# Mutating a nanobody against a HEAT repeat protein

The target was a HEAT repeat domain-containing protein from Methanosarcinales.

Target sequence: MVEALINEDASVRKYAAMGLTQVSDKKAIKPLIHALDDEDIRVRKYAAKALGNIGEDVIEPLVKILENKDNFSKKRLLRAVVEALGFVGNSKAVDPLIRALSIKDVYVKKVAALALGKLNNPKVIKSLENCLNDENKQVKEAAKQSIDMIKRKKNY

Starting nanobody (numbered sequentially along the chain): QVQLVESGGGLVQAGGSLRLSCVVSGSVSSTILMGWYRQAPGKQRELVAAIIIGGPTYYVDSVKGRFTISKDNAKKTVYLQMNSLKPEDTADYFCNLLMLTDNLTSVWGQGTQVTVSS

Folding the sequences together gives this model.
């Protein structure tokens, strides 16, 4: 199947995922989703970026992962899925990312808030402002950073 | 169908040099990575050097500064220049193309043996 993405050497898996960032082909979606739960953080980050480069065709499969209750304890998978949705850079990812702000995990919330900051949609500002009330400092900081980033994109 | 033929291996003294060549036949339009791997006796196959199409080159730390990967598109050939060879470089060396067709698949050559004597 996807030999290089399941290789026992993480360097090989990383370089396969890096190579896939250079393509925008739906055929890579399934193997890249598998790599989102890789034990190596670099593999996960390249897989998320490669999925984002494919574009909106990845949104439905990624949302299904977020909505599947069997995955709610798989925090590194959820974090990587949210990163991938952020890389899509498309308004269709807005609602799934806003829903991810309600996931009870600090790192997932932080990643969702940062991902929303990369989107140019005024709808996200209200959701990010609600995150300024979060009790966790990292979530508040991510929300503040993302609000600032969105304000710069508006060309005031 | 893509086929890879390696050459350039052999016996060499420590400190010496070899250049491995990998000639590619067939269509390469789906290639995302071109690489050299090696496998020493009793060890797992490891990536030694790679060219990511549209991206950077990679070298494993043990060969950095000594090995250089390159390609010649006109000749459809991938090279591995190996300088300052050490006995621990002794291995079977394999050329590999990573291709995205219906799936992500590897195409391998038959390998070429490199032996570095002390």
């Amino acid at each position: 199947m996807v030999e290089a993405l399941i290789n026992e050497d993480a360097s090989v898996r990383k370089y396969a995922a890096m190579g896939l960032t250079q393509v925008s082909d739906k055929k890579a979606i399934k193997p890249l989703i598998h790599a989102l739960d890789d034990e190596d953080i670099r593999v996960r980050k390249y897989a998320a970026k490669a999925l984002g480069n494919i574009g909106e065709d990845v949104i439905e499969p990624l949302v299904k992962i977020l909505e599947n209750k069997d995955n709610f304890s798989k925090k590194r998978l959820l974090r990587a899925v949210v990163e991938a949705l952020g890389f899509v850079g498309n308004s269709k990812a807005v609602d799934p990312l806003i829903r991810a702000l309600s996931i009870k995990d600090v790192y997932v919330k932080k990643v969702a808030a940062l991902a929303l900051g990369k989107l140019n949609n005024p709808k996200v500002i209200k959701s990010l402002e609600n995150c300024l009330n979060d009790e966790n400092k990292q979530v508040k900081e991510a929300a503040k950073q993302s609000i600032d980033m969105i304000k710069r994109k508006k060309n005031y | 169908q893509v086929q890879l033929v390696e050459s350039g291996g052999g016996l060499v003294q420590a400190g010496g040099s070899l250049r491995l060549s990998c000639v590619v036949s067939g269509s390469v339009s789906s290639t995302i990575l071109m690489g050299w791997y090696r496998q020493a006796p009793g060890k797992q196959r490891e990536l030694v050097a790679a060219i990511i199409i549209g991206g950077p080159t990679y070298y494993v730390d043990s060969v950095k500064g000594r090995f250089t990967i390159s390609k010649d598109n006109a000749k459809k050939t991938v090279y591995l220049q190996m300088n300052s060879l050490k006995p621990e470089d002794t291995a079977d060396y394999f050329c590999n193309l990573l291709m995205l067709t219906d799936n992500l698949t590897s195409v391998w050559g038959q390998g070429t043996q490199v032996t570095v004597s002390s």

All structures here were modeled, so every effect on binding is a prediction rather than a measurement.

## 1. Position 103

The first variant, N to I at position 103 in the binder's CDR3, underperformed the starting design in silico. A polar amide became a branched hydrocarbon. Neither design could be placed reliably on the target, so no contact explained the decline.

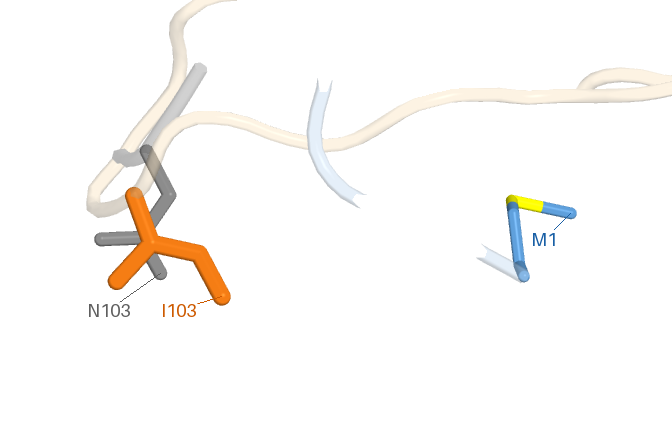
N to I at position 103 with target M1, showing the old side chain in gray, the new one in orange and the target in blue. Each close-up shows one of several predicted models, with close polar atoms joined by dashes; a bond that most other predictions lack is treated as absent in the text.

## 2. Position 98

Changing L to Y at position 98, also in CDR3, was expected to reduce affinity. Tyrosine brought a rigid ring and a hydroxyl, but the binder's placement remained uncertain, and the leucine stayed.

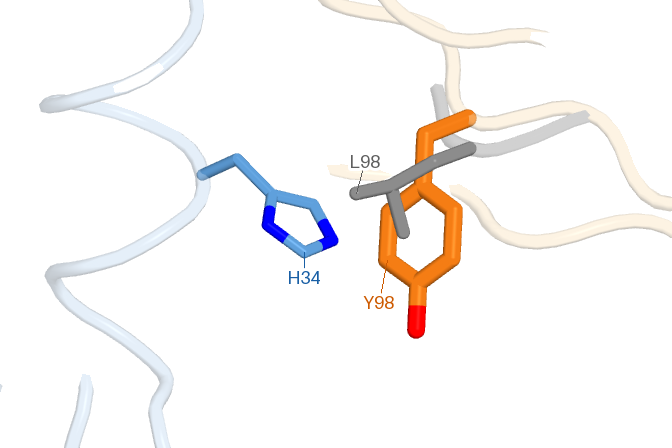
L to Y at position 98 with target H34, the old binder laid onto the new pose.

## 3. Positions 33, 98, 100 and 106

This variant combined L to D at position 33 in CDR1 with three CDR3 mutations: L to F at 98, L to E at 100 and S to E at 106. It underperformed in silico and had no dependable binding geometry. Acidic groups are costly to bury, and two of them replaced leucines, but no single mutation could be blamed.

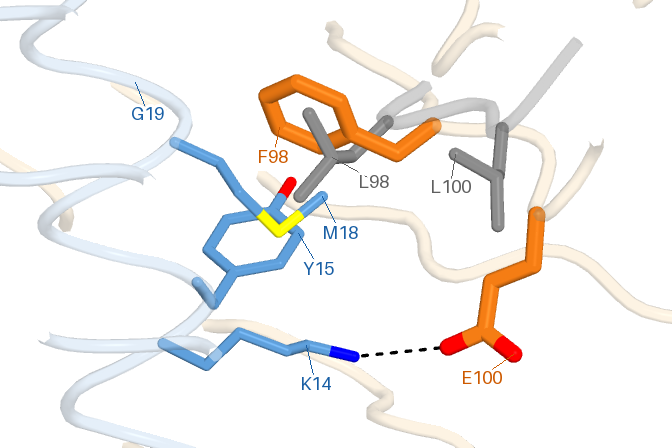
L to F at position 98 and L to E at 100 with target K14, Y15, M18 and G19, the old binder laid onto the new pose.

## 4. Positions 52, 53, 58 and 104

In CDR2, I to S at position 52, I to Q at 53 and Y to F at 58 accompanied L to M at 104 in CDR3. The set was expected to reduce affinity. Two adjacent hydrophobic side chains became polar, though without a trustworthy interface their share of the loss was unknown.

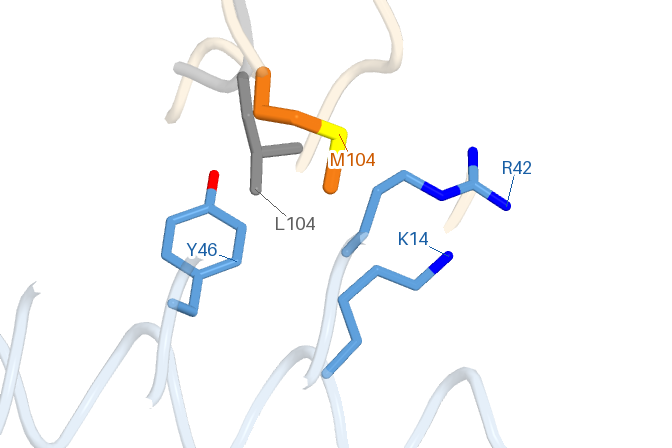
L to M at position 104 with target K14, R42 and Y46, the old binder laid onto the new pose.

## 5. Position 32

With I to W at position 32 in CDR1, the binder underperformed in silico. Tryptophan needs far more room than isoleucine, but the modeled complex was too uncertain to show whether crowding was responsible.

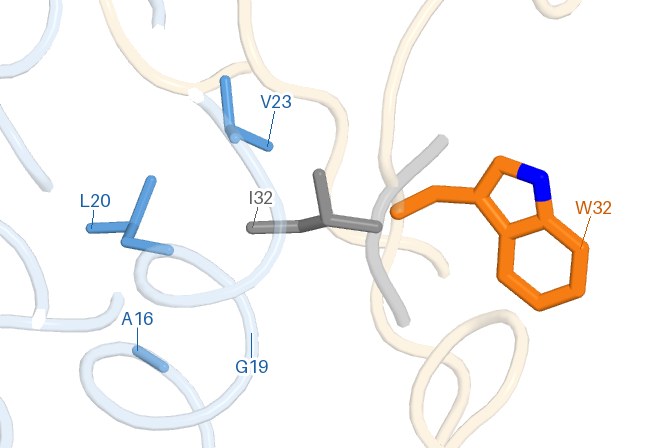
I to W at position 32 with target A16, G19, L20 and V23.

## 6. Position 104

Affinity was expected to fall with L to K at position 104. The mutation put a flexible, positively charged side chain in place of a hydrophobic one in CDR3. Again, there were no reliable contacts to compare.

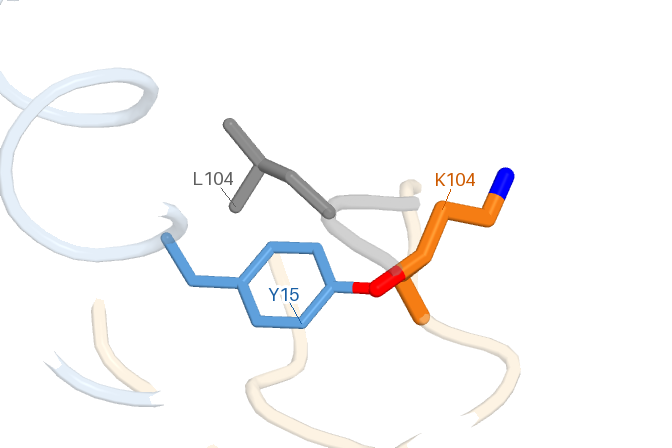
L to K at position 104 with target Y15, the old binder laid onto the new pose.

## 7. Position 53

The variant with I to S at position 53 performed about as well as the starting design in silico. A small, polar residue was tolerated in this part of CDR2, but it did not settle the binder's placement and was not kept.

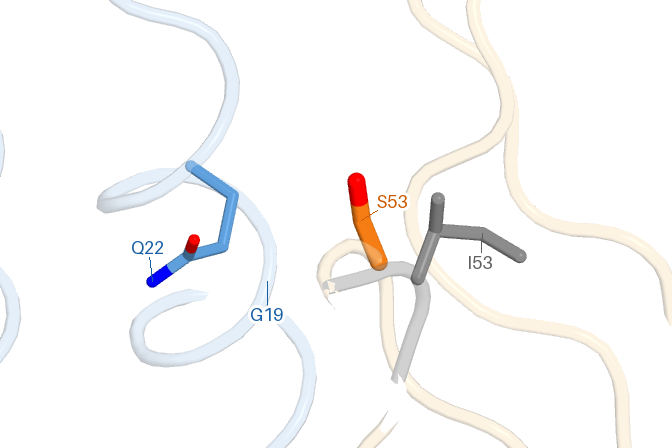
I to S at position 53 with target G19 and Q22.

## 8. Position 32

A change of I to L at position 32 was expected to reduce affinity. These residues are isomers with different branch points, so shape may have mattered, although no well-defined interface supported that inference. The starting design remained the best so far.

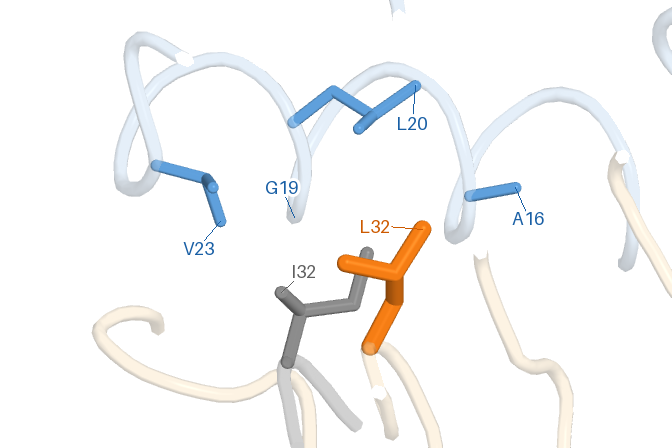
I to L at position 32 with target A16, G19, L20 and V23.

## 9. Positions 33, 58, 98 and 101

Spanning all three CDRs, L to M at position 33, Y to H at 58, L to I at 98 and T to D at 101 together underperformed in silico. Two hydrophobic side chains were reshaped, a ring was exchanged and a negative charge was added. Their effects could not be separated, and the binding mode stayed unresolved.

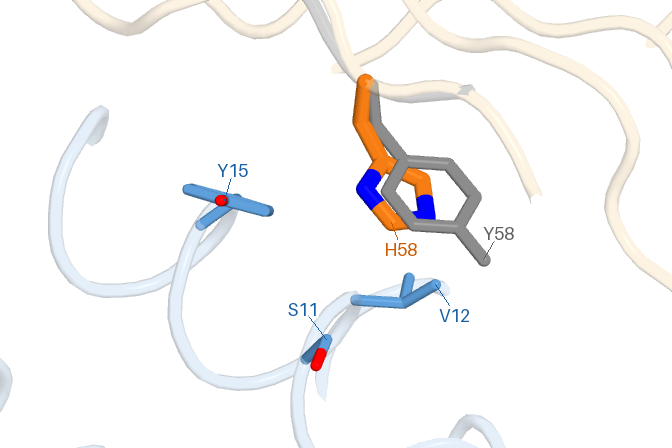
Y to H at position 58 with target S11, V12 and Y15, the old binder laid onto the new pose.

## 10. Position 53

The mutation I to A at position 53 was expected to enhance affinity, and this variant became the best design so far. The binder now had a credible placement, with its A53 resting against G19 and Q22 in a helix of the target.

Glycine has no side chain, so G19 allowed a close approach to the helix. Alanine's methyl group plausibly suited that spot, where isoleucine may have been too bulky and serine too polar.

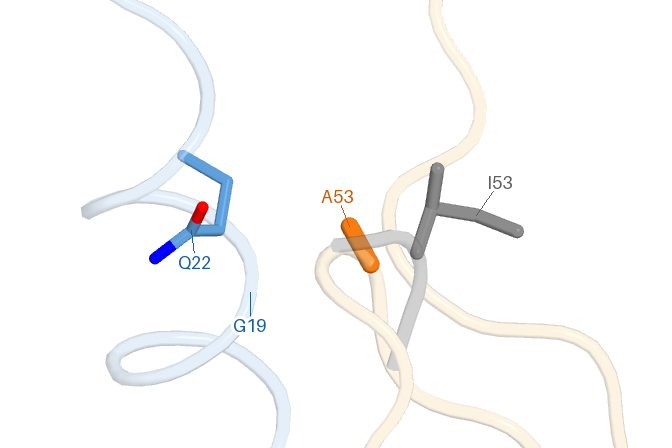
I to A at position 53 with target G19 and Q22.

## 11. Position 53

With A to G at position 53, the variant underperformed the best design so far by a wide margin in silico. Alanine had touched target G19 and Q22, whereas the glycine variant had no reliable placement at all. Losing the methyl group may have removed useful packing and made CDR2 more flexible. Smaller was evidently not always better, and A53 stayed.

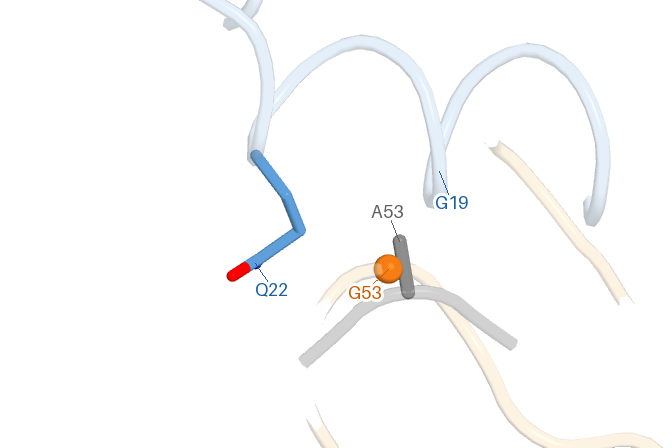
A to G at position 53 with target G19 and Q22.

## 12. Positions 32, 52, 100 and 102

Four mutations, I to L at position 32, I to M at 52, L to Y at 100 and D to Y at 102, were together expected to reduce affinity sharply.

Beforehand, the binder's I32 had nestled among target A16, G19, L20 and V23, and its I52 had lain against Y15 and M18. In CDR3, L100 had met target D25, K27 and A28, while D102 only grazed K27. Afterward, the complex was no longer well defined. Reshaping three packed side chains at once probably spoiled the fit, though their individual costs were unknown.

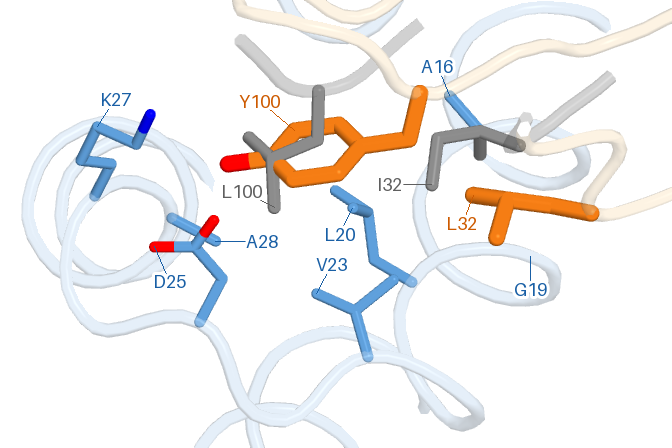
L to Y at position 100 and I to L at 32 with target A16, G19, L20, V23, D25, K27 and A28.

## 13. Position 104

Substituting L to T at position 104 gave a variant that underperformed in silico. The binder's L104 had contacted target V2, L5, L20 and P31, and its backbone had formed a hydrogen bond with the backbone of target M1. With threonine, the placement became uncertain.

Threonine could still offer the same backbone groups, so the side chain was the likelier cause. Shorter and more polar, it probably covered this hydrophobic patch poorly. A need for a nonpolar side chain would also fit the earlier result with lysine. L104 was retained.

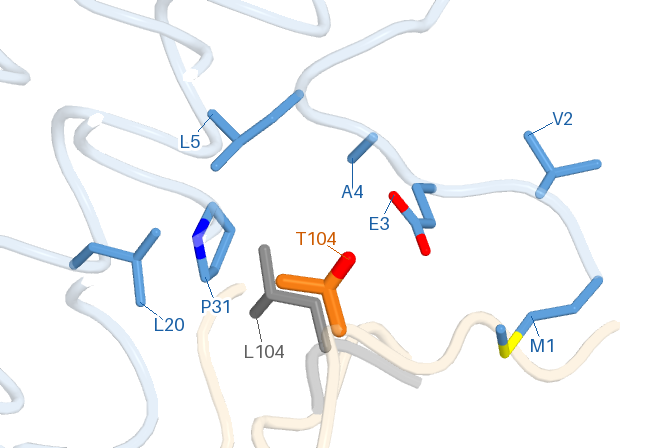
L to T at position 104 with target M1, V2, E3, A4, L5, L20 and P31.

## 14. Position 58

The variant carrying Y to V at position 58 outperformed the best design so far in silico and replaced it. Both the old tyrosine and the new valine touched target Y15. The binder's framework residue L47 now reached Y15 too, while A53 lost its contacts with target G19 and Q22.

The compact valine may have let the target's aromatic ring settle between CDR2 and the framework. Phenylalanine and histidine had kept a ring at position 58, but they appeared only alongside other mutations and could not test this idea.

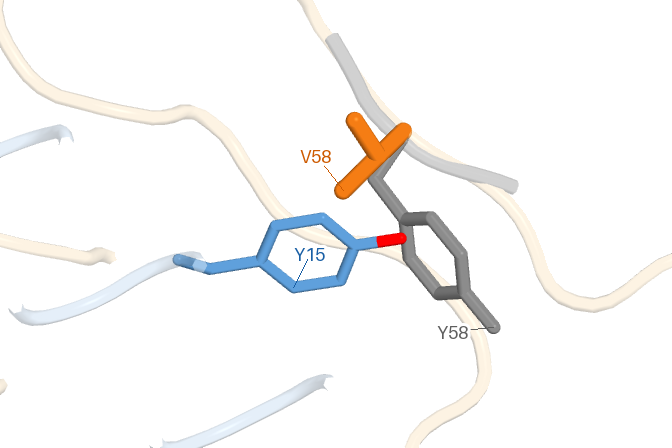
Y to V at position 58 with target Y15.

## 15. Positions 30, 56, 103 and 106

This variant joined S to N at position 30 in CDR1 and P to S at 56 in CDR2 with N to G at 103 and S to N at 106 in CDR3. It was expected to enhance affinity, and all four mutations were kept.

The mutated residues themselves did little at the interface. Position 30 went from brushing target V23 to brushing K27, and position 103 moved its faint contact from M1 and V2 to K27. Position 56 had no consistent partner before or after, and position 106 gave up its contact with target E3.

Elsewhere, the binder's L33 gained target A16 and its A53 regained G19 and Q22, although L104 lost V2. Removing a proline and adding a glycine may have let the loops seat better, but no one mutation could be credited.

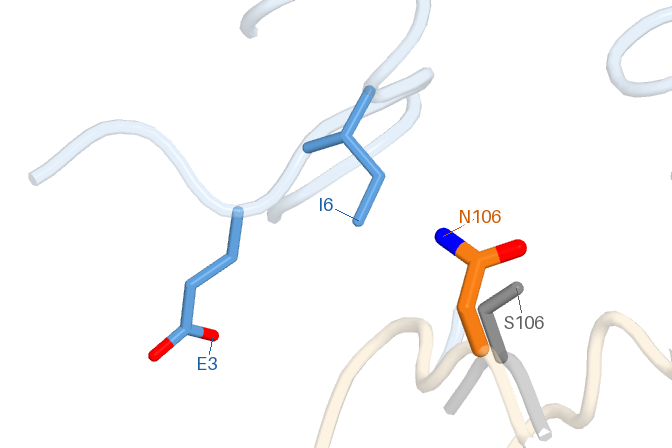
S to N at position 106 with target E3 and I6.

## The final design

The best design overall carried I to A at position 53, Y to V at 58 and the four mutations of variant 15. It far outperformed the starting design in silico, although its modeled interface was only moderately certain.

Final sequence: QVQLVESGGGLVQAGGSLRLSCVVSGSVSNTILMGWYRQAPGKQRELVAAIIAGGSTVYVDSVKGRFTISKDNAKKTVYLQMNSLKPEDTADYFCNLLMLTDGLTNVWGQGTQVTVSS

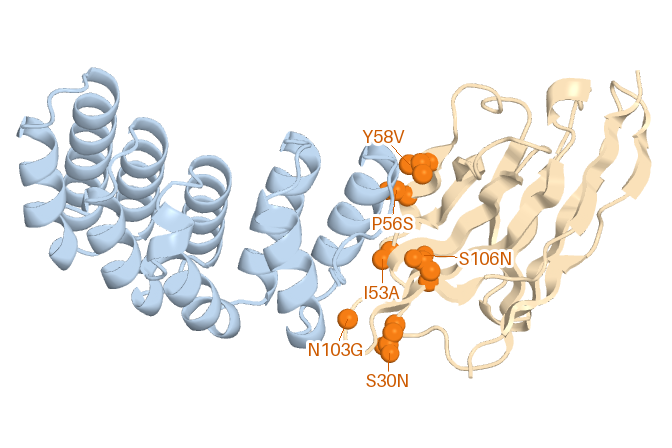
The whole final complex, with the target in pale blue, the binder in pale orange and the side chains that differ from the start as orange spheres.

## What this target wants from a binder

The predictions favored aliphatic side chains fitted closely to the target's helical surface. The binder's L33, L47, I52 and V58 gathered around target Y15, with L47 also reaching V12, I52 reaching M18, and both L33 and L98 meeting A16. Binder I32 covered target A16, G19, L20 and V23. In CDR3, L100 lay against target D25, K27 and A28, and L104 against the hydrophobic L5, L20 and P31.

The clearest predicted preferences were alanine at position 53, facing target G19 and Q22, and valine over tyrosine at 58. The predictions also favored keeping isoleucine at 32 and leucine at 98 and 104. They argued against glycine at 53, lysine or threonine at 104, tryptophan or leucine at 32, tyrosine at 98, and replacing several closely packed side chains at once.